# An antibody against the sheet and loops of a Roadblock/LAMTOR2 domain

The antibody Fv described here covered a patch of β-sheet and neighboring loops on a Roadblock/LAMTOR2 domain-containing protein from Vitrella brassicaformis. The strands presented hydrophobic side chains alongside arginines, while the loops offered charged groups and exposed backbone. Nothing was tested at the bench, so all structures and effects on binding are a model's predictions.

Target sequence: MASSRASQPAMVIDTTSGKILRRDGKFDGDAEAVAAAVGKVVRNTGRMINKAEALHRVTVTFENAEYVILPISKDETRVFKKA

Starting antibody: VH: QVQLPESGPRLVKPSETLSLTCSVSGESIDTDDAFWTWIRQHPGKGLEWIGNIILIEFTDYSPSLKTRLTISIDTSKNQFYLRLNSATAADTAVYYCARFTRFYTEDSWFNYGMDVWGQGTTVTVSS VL: DIVMTQSPLSLPVTPGEPASISCRSSQSIESSSGYSRLDWYLQKPGQSPQLLIYLVSNRFSGVPDRFSGSGSGTYFTLKISRVEAEDVGVYYCMQLTFFPPTFGQGTKVEIK

Modelled complex:
Amino acid sequence: MASSRASQPAMVIDTTSGKILRRDGKFDGDAEAVAAAVGKVVRNTGRMINKAEALHRVTVTFENAEYVILPISKDETRVFKKA
Amino acid sequence: QVQLPESGPRLVKPSETLSLTCSVSGESIDTDDAFWTWIRQHPGKGLEWIGNIILIEFTDYSPSLKTRLTISIDTSKNQFYLRLNSATAADTAVYYCARFTRFYTEDSWFNYGMDVWGQGTTVTVSS
Amino acid sequence: DIVMTQSPLSLPVTPGEPASISCRSSQSIESSSGYSRLDWYLQKPGQSPQLLIYLVSNRFSGVPDRFSGSGSGTYFTLKISRVEAEDVGVYYCMQLTFFPPTFGQGTKVEIK
Repeated sequence: MASSRASQPAMVIDTTSGKILRRDGKFDGDAEAVAAAVGKVVRNTGRMINKAEALHRVTVTFENAEYVILPISKDETRVFKKA
Repeated sequence: QVQLPESGPRLVKPSETLSLTCSVSGESIDTDDAFWTWIRQHPGKGLEWIGNIILIEFTDYSPSLKTRLTISIDTSKNQFYLRLNSATAADTAVYYCARFTRFYTEDSWFNYGMDVWGQGTTVTVSS
Repeated sequence: DIVMTQSPLSLPVTPGEPASISCRSSQSIESSSGYSRLDWYLQKPGQSPQLLIYLVSNRFSGVPDRFSGSGSGTYFTLKISRVEAEDVGVYYCMQLTFFPPTFGQGTKVEIK
């Protein structure tokens, strides 16, 4: 069976404010708290690199979950939650 | 060089599913640097964004089509797909696939544009 | 959805003369970070669209410098400093600051 999923938990957030712009699927727990935390991760991780580079992806792995964070632009970051 | 030929049936009967394939050549579709995109153009009218997919896991759909629309990707075939259920005459259009890709700006943030387009395929919905 | 309105819809031009196309949005397309994500595309007769300008004013690779874009807020302009015969076709603006992305209705540029 190919990669199959109906509604993988996903959000689009405003990179600057951490505000949720749109979302699909269920996030266990508080989606606003996750979004705010992701915003902080993107902003703080961006300080690790010089201005000739840009942050492409951050992966955060927990015991039973993985989040993939894609900083699309200064205005938009996409987040998926993997099982 | 990257190419995005569209393929699929050119005639679809009302109430059936419109199905198209975009075959990507010249690069791997399995990337986080591009959104793989469907655009359509109705006869004598302008362009309409349908939706896109990135990383197989994230799709964006036009709100007006979302209830009938599926966009999917097969990285092993380097292809992505459009399915539009319950077709009507209003779905008659030229369908394009396009690559929405990242460009750097001087402030080190990404910006996107549709830099590669397919040649387009005409789909007619008629009995 | 943000409506993009182009003017004029038809623009007959004489080769060698300047041309200007405007695009107005139904609301500001400036993001909280100050970016207006507005593209311009050209669809030449019988061809697929091609990218000319992204992020209001950045020429895409290979686009001649006679094309320039400007604007902010709700009003944007594409200018061609000296129109050439190869510039005929339909020009579209597209906003992608706010979901969903939306196109203007197009401006047909043709030689008179």

Numbering runs sequentially along each chain, not by an antibody scheme. Antibody residues are marked heavy or light, and all others belong to the target. Each variant was built on and compared with the reference, the best design up to that point.

## The third heavy loop and its surroundings

The first variant combined heavy N111T and Y112V. Heavy Asn111 had no lasting target contact, while heavy Tyr112 rested against Ile72. The pair was predicted to stabilize the complex and was carried forward. Both new side chains only grazed Ile72, and heavy Tyr104 replaced heavy Asp33 as a hydrogen-bond partner of His56. Removing a bulky ring may have let the loop settle differently, though neither substitution was tried alone.

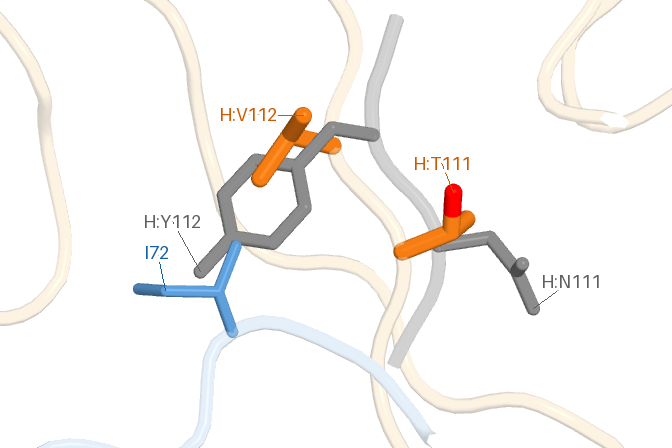
Heavy N111T and Y112V beside Ile72, with old side chains in gray, new ones in orange and target residues in blue. In every panel, a dashed line is a polar contact in that particular model; the text goes by what most predictions agree on, which may be fewer bonds.

Heavy Y104T and T111L came with light F99Q. Heavy Tyr104 had contacted Ala54 and His56, heavy Thr111 had brushed Ile72, and light Phe99 had lain against Arg22. The calculation disfavored this variant. Heavy Leu111 reached Ile72, but the other new residues made only faint contact and the antibody shifted. The extra aliphatic packing perhaps could not offset the lost aromatic surfaces.

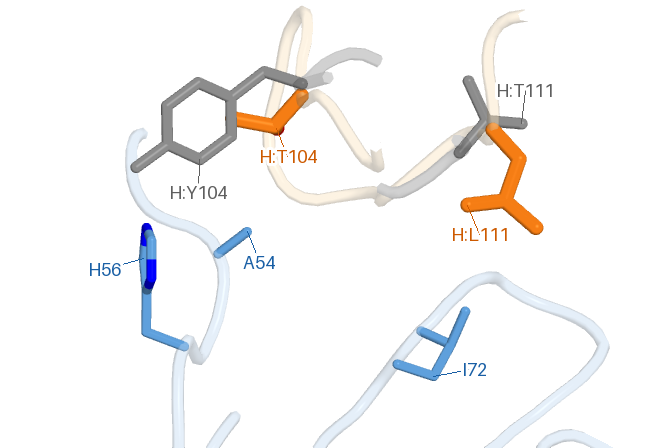
Heavy Y104T and T111L near Ala54, His56 and Ile72.

Heavy T31N, F100S and E106S changed residues that had no persistent contact with the target. The modelled interaction got weaker. Their replacements made none either, so direct contacts do not explain the result; an effect on loop support is possible.

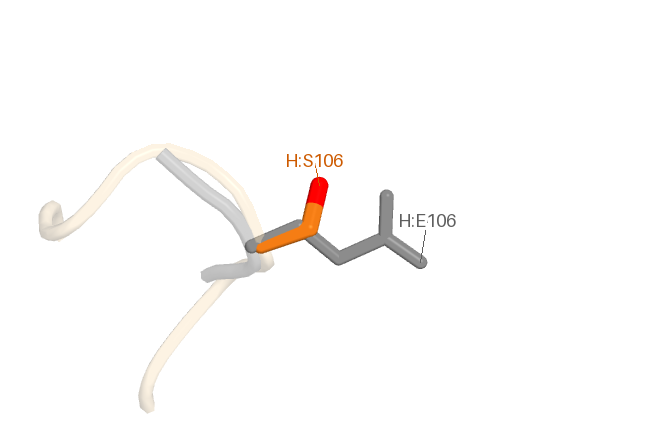
Heavy E106S, with no target residue close enough to draw.

Heavy D32W and F58Y were combined with light F99D. Heavy Asp32 had formed a salt bridge with Arg57 and touched Leu70, heavy Phe58 had covered Ala10 and Phe80, and light Phe99 had met Arg22. This variant was predicted to bind far worse. It could not be placed reliably, leaving its contacts unknown. Trading a salt bridge for a bulky indole was one plausible cost.

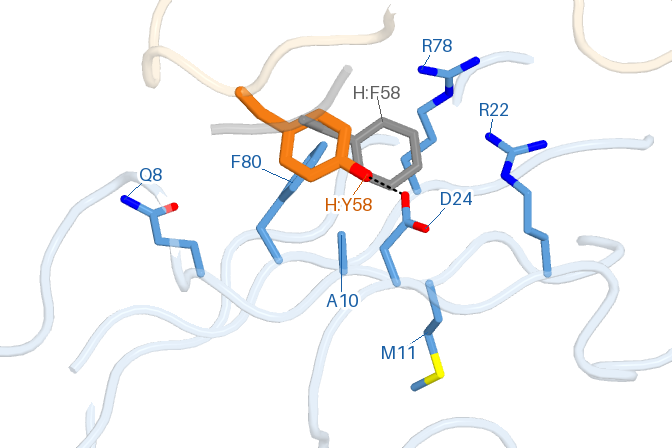
Heavy F58Y among target residues including Ala10, Arg78 and Phe80.

Next came heavy Y104G and V112L with light Y35H. Heavy Tyr104 had engaged Ala54 and His56, heavy Val112 had skimmed Ile72, and light Tyr35 had leaned on Ser73 and Lys74. Predicted binding was essentially unchanged, and the reference stayed. Heavy Gly104 lost contact and light His35 made little, while heavy Leu112 settled against Ile72. Gains and losses may have cancelled.

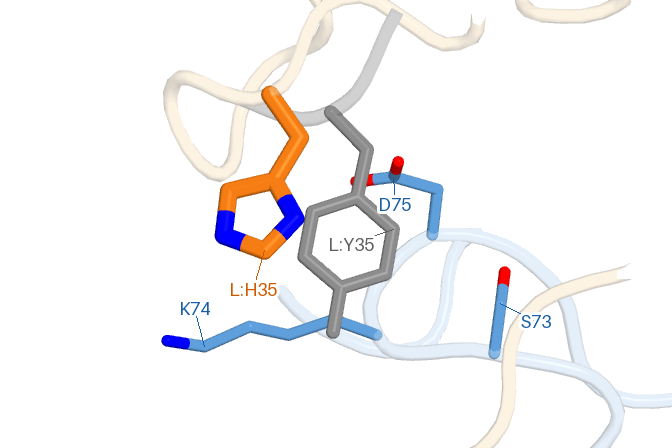
Light Y35H beside Ser73, Lys74 and Asp75.

## The sheet's arginines and the flanking loops

Heavy D60G, Y104H and S108N were tried together. Heavy Asp60 had formed salt bridges with Arg22 and Arg78, heavy Tyr104 had contacted Ala54 and His56, and heavy Ser108 had hydrogen-bonded to the Lys51 backbone. The calculation strongly disfavored the combination and gave no dependable binding geometry. Glycine cannot balance the arginines' charge, which probably contributed.

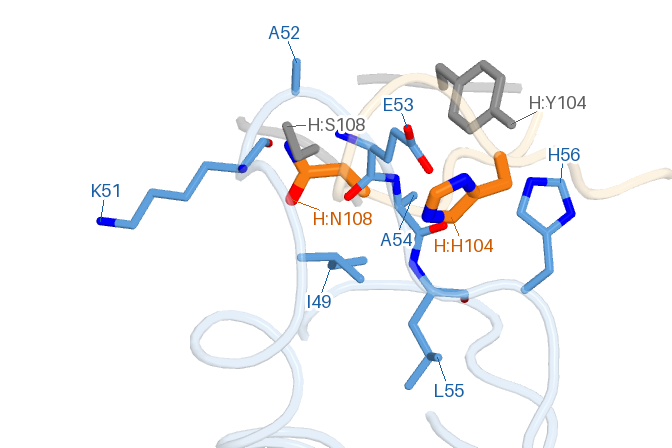
Heavy S108N and Y104H, laid onto the reference pose near Lys51, Ala54 and His56.

Heavy D60N and light F99L both altered partners of Arg22, with the aspartate also reaching Arg78. The pair was predicted to diminish binding sharply, and no trustworthy pose emerged. Asparagine keeps roughly the shape of aspartate without its charge, and leucine lacks a flat ring to lay against arginine. Either loss could have mattered.

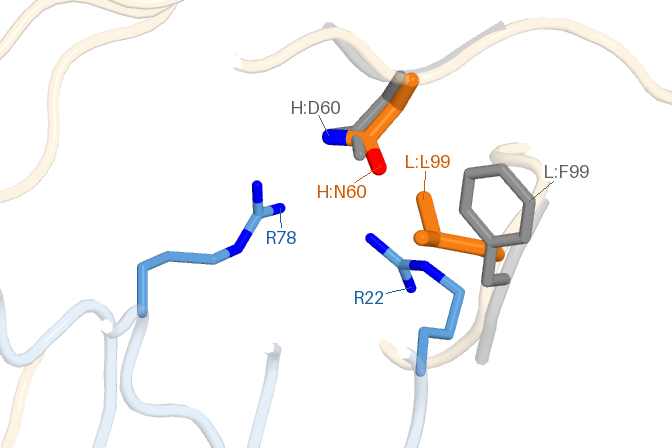
Heavy D60N and light F99L, laid onto the reference pose beside Arg22 and Arg78.

Another variant carried heavy F35M, E57R and R102P. Heavy Phe35 had pressed against Ile72 and Arg78, and heavy Glu57 had touched Gln8 and paired with Lys82. Heavy Arg102 had contacted Ile72 and hydrogen-bonded to the backbone of His56 and Pro71. These substitutions were predicted to destabilize the complex severely. Its geometry was uncertain, but ring removal, charge reversal and proline's inability to donate hydrogen bonds were all possible causes.

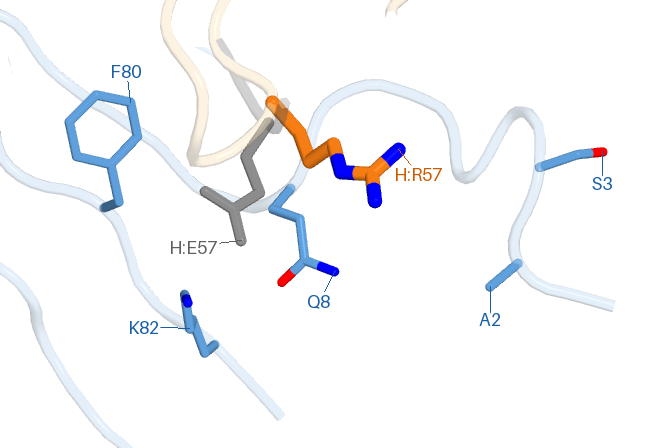
Heavy E57R, laid onto the reference pose near Gln8, Phe80 and Lys82.

## Around the Lys74–Asp75 turn

Heavy S108G accompanied light S31G and R37Y. Heavy Ser108 had hydrogen-bonded to the Lys51 backbone and light Ser31 to Asp75, while light Arg37 had paired with Asp75 and Glu76. The calculation showed no real preference, so the reference was retained. In a shifted pose, the glycines made little contact, but light Tyr37 lay against Ser73 and hydrogen-bonded to Asp75, perhaps compensating for the lost salt bridges.

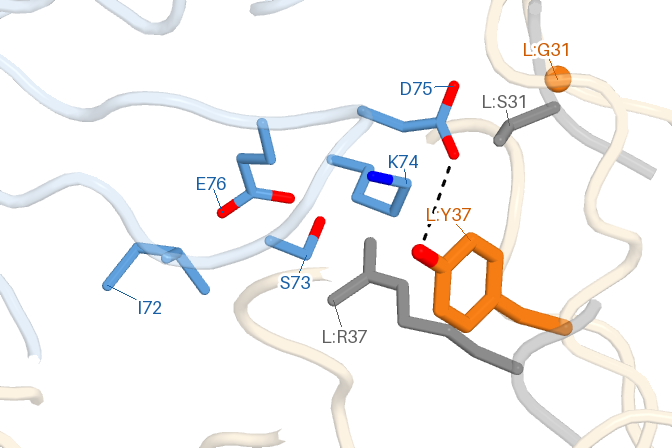
Light R37Y and S31G near Ser73, Asp75 and Glu76.

Heavy D60V and F110H were joined by light S31M. Heavy Asp60 had bridged Arg22 and Arg78, heavy Phe110 had covered Ala54 and His56, and light Ser31 had bonded to Asp75. The modelled interaction became much weaker. The antibody moved, heavy Val60 scarcely reached Arg78, and heavy His110 lost contact, although light Met31 still met Asp75. Removing the carboxylate was again a likely contributor.

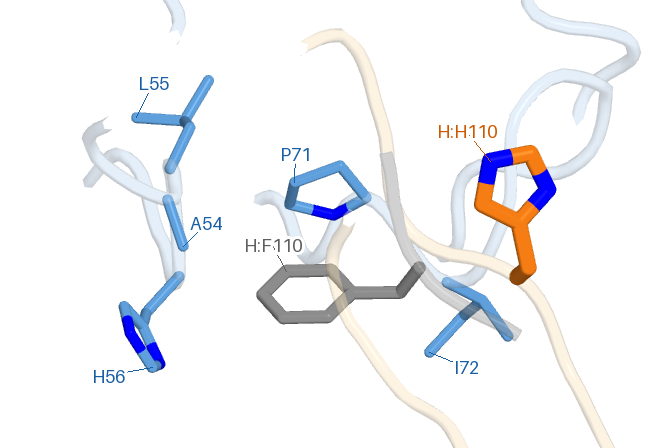
Heavy F110H near Ala54, His56 and Ile72.

Heavy T59V and T101V were made with light Y35D. Neither threonine had consistently touched the target, whereas light Tyr35 had rested on Ser73 and Lys74. The set was predicted to boost binding and became the reference. Light Asp35 formed a salt bridge with Lys74, despite lying near the similarly charged Asp75. Heavy Val59 just reached Arg5, and heavy Val101 stayed out of contact. The new charge pair is an attractive explanation, but the valines may also have helped.

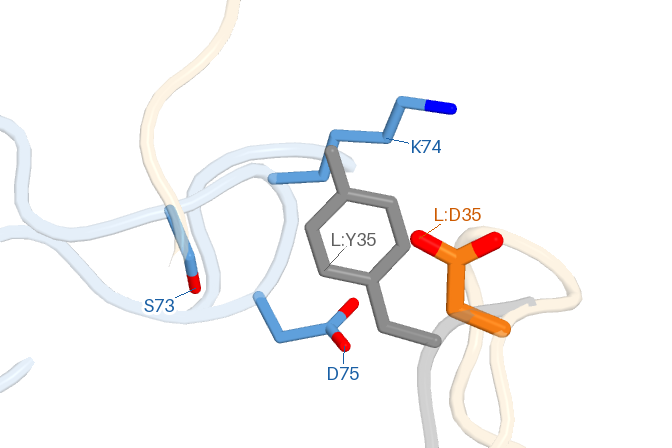
Light Y35D beside Ser73, Lys74 and Asp75.

Heavy W109F and T111H came with light S33T. Heavy Trp109 had spanned Thr15, Val42, Ser73 and Lys74, heavy Thr111 had grazed Ile72 and Ser73, and light Ser33 had contacted Lys74 and Asp75. The variant was predicted to bind worse. Light Thr33 kept the hydrogen bond to Asp75 and heavy His111 remained marginal, but heavy Phe109 reached only Lys74. The smaller ring probably covered too little surface.

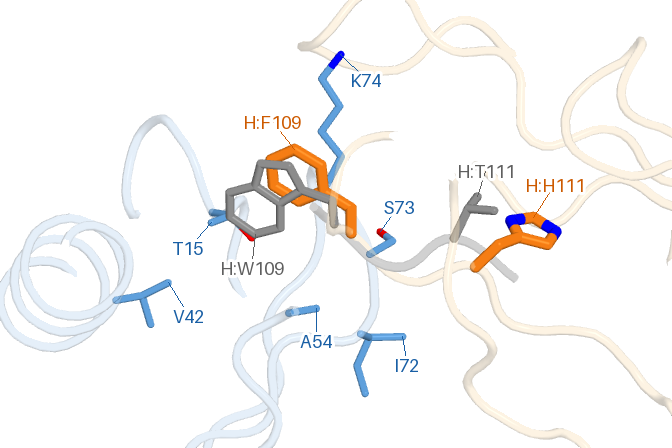
Heavy W109F and T111H near Thr15, Val42, Ile72 and Lys74.

Heavy R102S was combined with light S32R and D35R. Heavy Arg102 had held the backbone of His56 and Pro71, light Ser32 had hydrogen-bonded to Asp14, and light Asp35 had paired with Lys74. The calculation heavily disfavored the result and could not settle on a placement. Serine was probably too short to reach that backbone, and an arginine facing Lys74 may have been repelled.

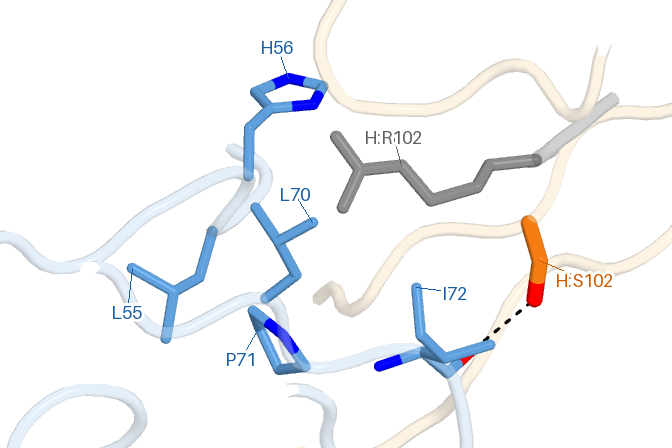
Heavy R102S near His56, Pro71 and Ile72.

Heavy I56G and light S31G removed side chains that had, respectively, brushed Arg5 and hydrogen-bonded to Asp75. The modelled interaction held about steady, and neither substitution was kept. The glycines made little or no contact, but backbone hydrogen bonds appeared between Asp75 and light Ser32 and light Ser33, possibly making up the difference.

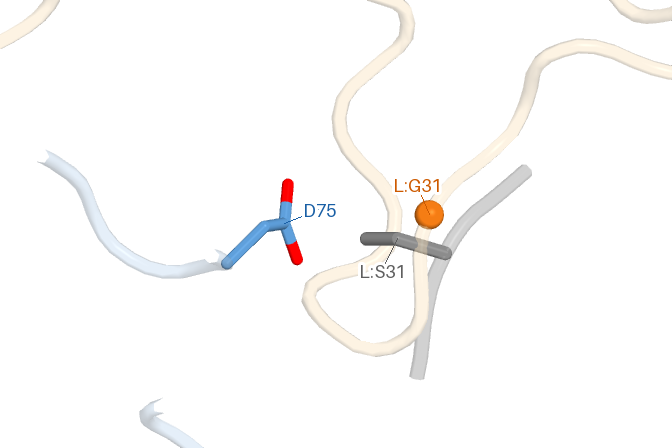
Light S31G beside Asp75.

## The heavy chain across the sheet and the His56 loop

Heavy D33E, I54M and Y104F followed. Heavy Asp33 had only skimmed His56, heavy Ile54 had contacted Leu70, and heavy Tyr104 had lain along Glu53 and Ala54. This variant was predicted to bind better and became the reference. Heavy Glu33 hydrogen-bonded to His56, heavy Phe104 extended its packing to Ala52, and heavy Met54 made only glancing contacts. Elsewhere, heavy Ile56 and heavy Glu57 engaged Arg5. Glutamate's longer reach and the ring's broader contact may both have helped.

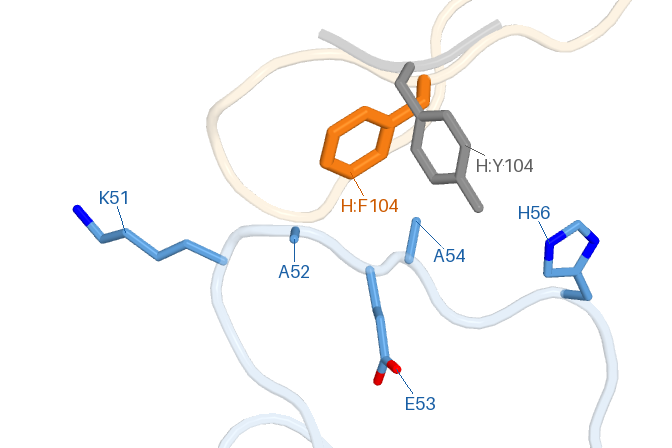
Heavy Y104F near Ala52, Glu53 and Ala54.

Heavy D32T and F58M were tried with light F99P. Heavy Asp32 had contacted Arg57 and Leu70, heavy Phe58 had covered Ala10, Arg78, Val79 and Phe80, and light Phe99 had met Arg22. Together they were predicted to diminish binding greatly. Heavy Thr32 kept Leu70 but lost the salt bridge, heavy Met58 retained most of the packing, and light Pro99 lost contact. Releasing Arg57 and Arg22 was a plausible cause.

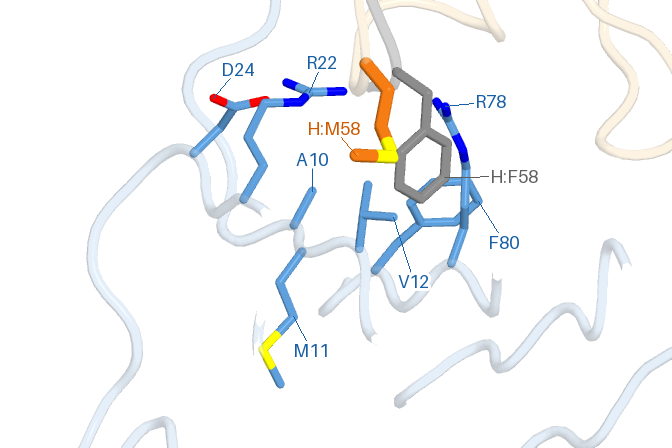
Heavy F58M near Ala10, Arg78 and Phe80.

Heavy F35L and S108G replaced a ring lying against Ile72 and Arg78 and a serine bonded to the backbone of Asn50 and Glu53. The modelled interaction got far weaker. Neither replacement maintained contact, and the antibody shifted. Since heavy S108G had been tolerated in another combination, the missing ring is the likelier explanation.

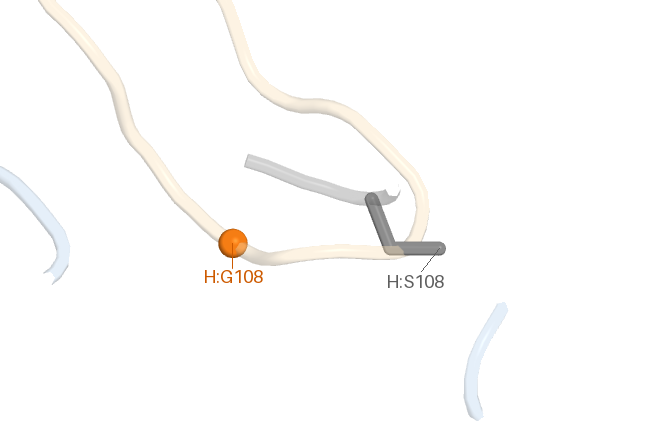
Heavy S108G, with the reference antibody laid onto the new pose and no target residue near enough to draw.

Heavy F58Q, D60E and W109H changed the ring over Ala10 and Phe80, the aspartate pairing with Arg22 and Arg78, and the indole spanning Thr15, Val42, Ser73 and Lys74. This combination was predicted to destabilize the complex greatly. Heavy Glu60 preserved the salt bridges, but heavy Gln58 lost Arg78 and Val79, and heavy His109 retained only Lys74. Keeping the charge was not enough; reduced packing or the longer acid's geometry may have been responsible.

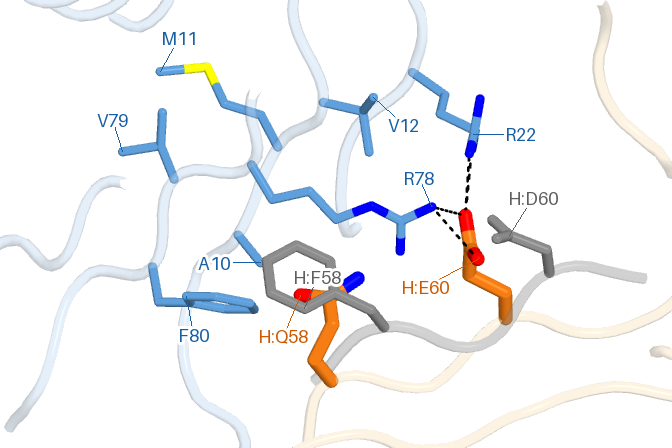
Heavy F58Q and D60E near Ala10, Arg22, Arg78 and Phe80.

## The whole interface

The best design carried heavy D33E, I54M, T59V, T101V, Y104F, N111T and Y112V, plus light Y35D. It was predicted to bind far better than the starting antibody, with moderate confidence in its modelled interface.

Final antibody: VH: QVQLPESGPRLVKPSETLSLTCSVSGESIDTDEAFWTWIRQHPGKGLEWIGNIMLIEFVDYSPSLKTRLTISIDTSKNQFYLRLNSATAADTAVYYCARFVRFFTEDSWFTVGMDVWGQGTTVTVSS VL: DIVMTQSPLSLPVTPGEPASISCRSSQSIESSSGDSRLDWYLQKPGQSPQLLIYLVSNRFSGVPDRFSGSGSGTYFTLKISRVEAEDVGVYYCMQLTFFPPTFGQGTKVEIK

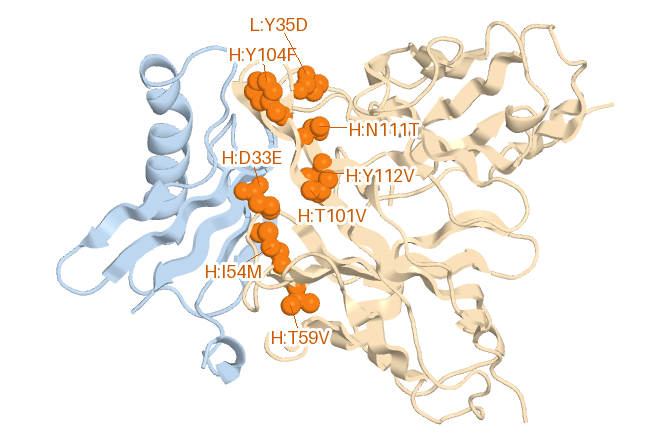
The final complex, with the target in pale blue, the antibody in pale orange and side chains that differ from the start as orange spheres.

Because substitutions always came in groups, preferences at single positions remain inferences. Over the sheet, the predictions favor phenylalanines at heavy 35, heavy 58 and light 99, with aspartates at heavy 60 for Arg22 and Arg78 and at heavy 32 for Arg57. In the third heavy loop, they favor arginine at 102 to reach the target backbone, tryptophan at 109 for breadth, and phenylalanines at 104 and 110 beside Ala54.

Around Lys74 and Asp75, they favor an acid at light 35 with hydrogen-bond donors nearby. Heavy 56, 104 and 108 and light 31 and 37 appeared more forgiving. The predictions argue against shrinking the rings over the sheet or at heavy 109, neutralizing the acids that face arginines, or replacing heavy Arg102.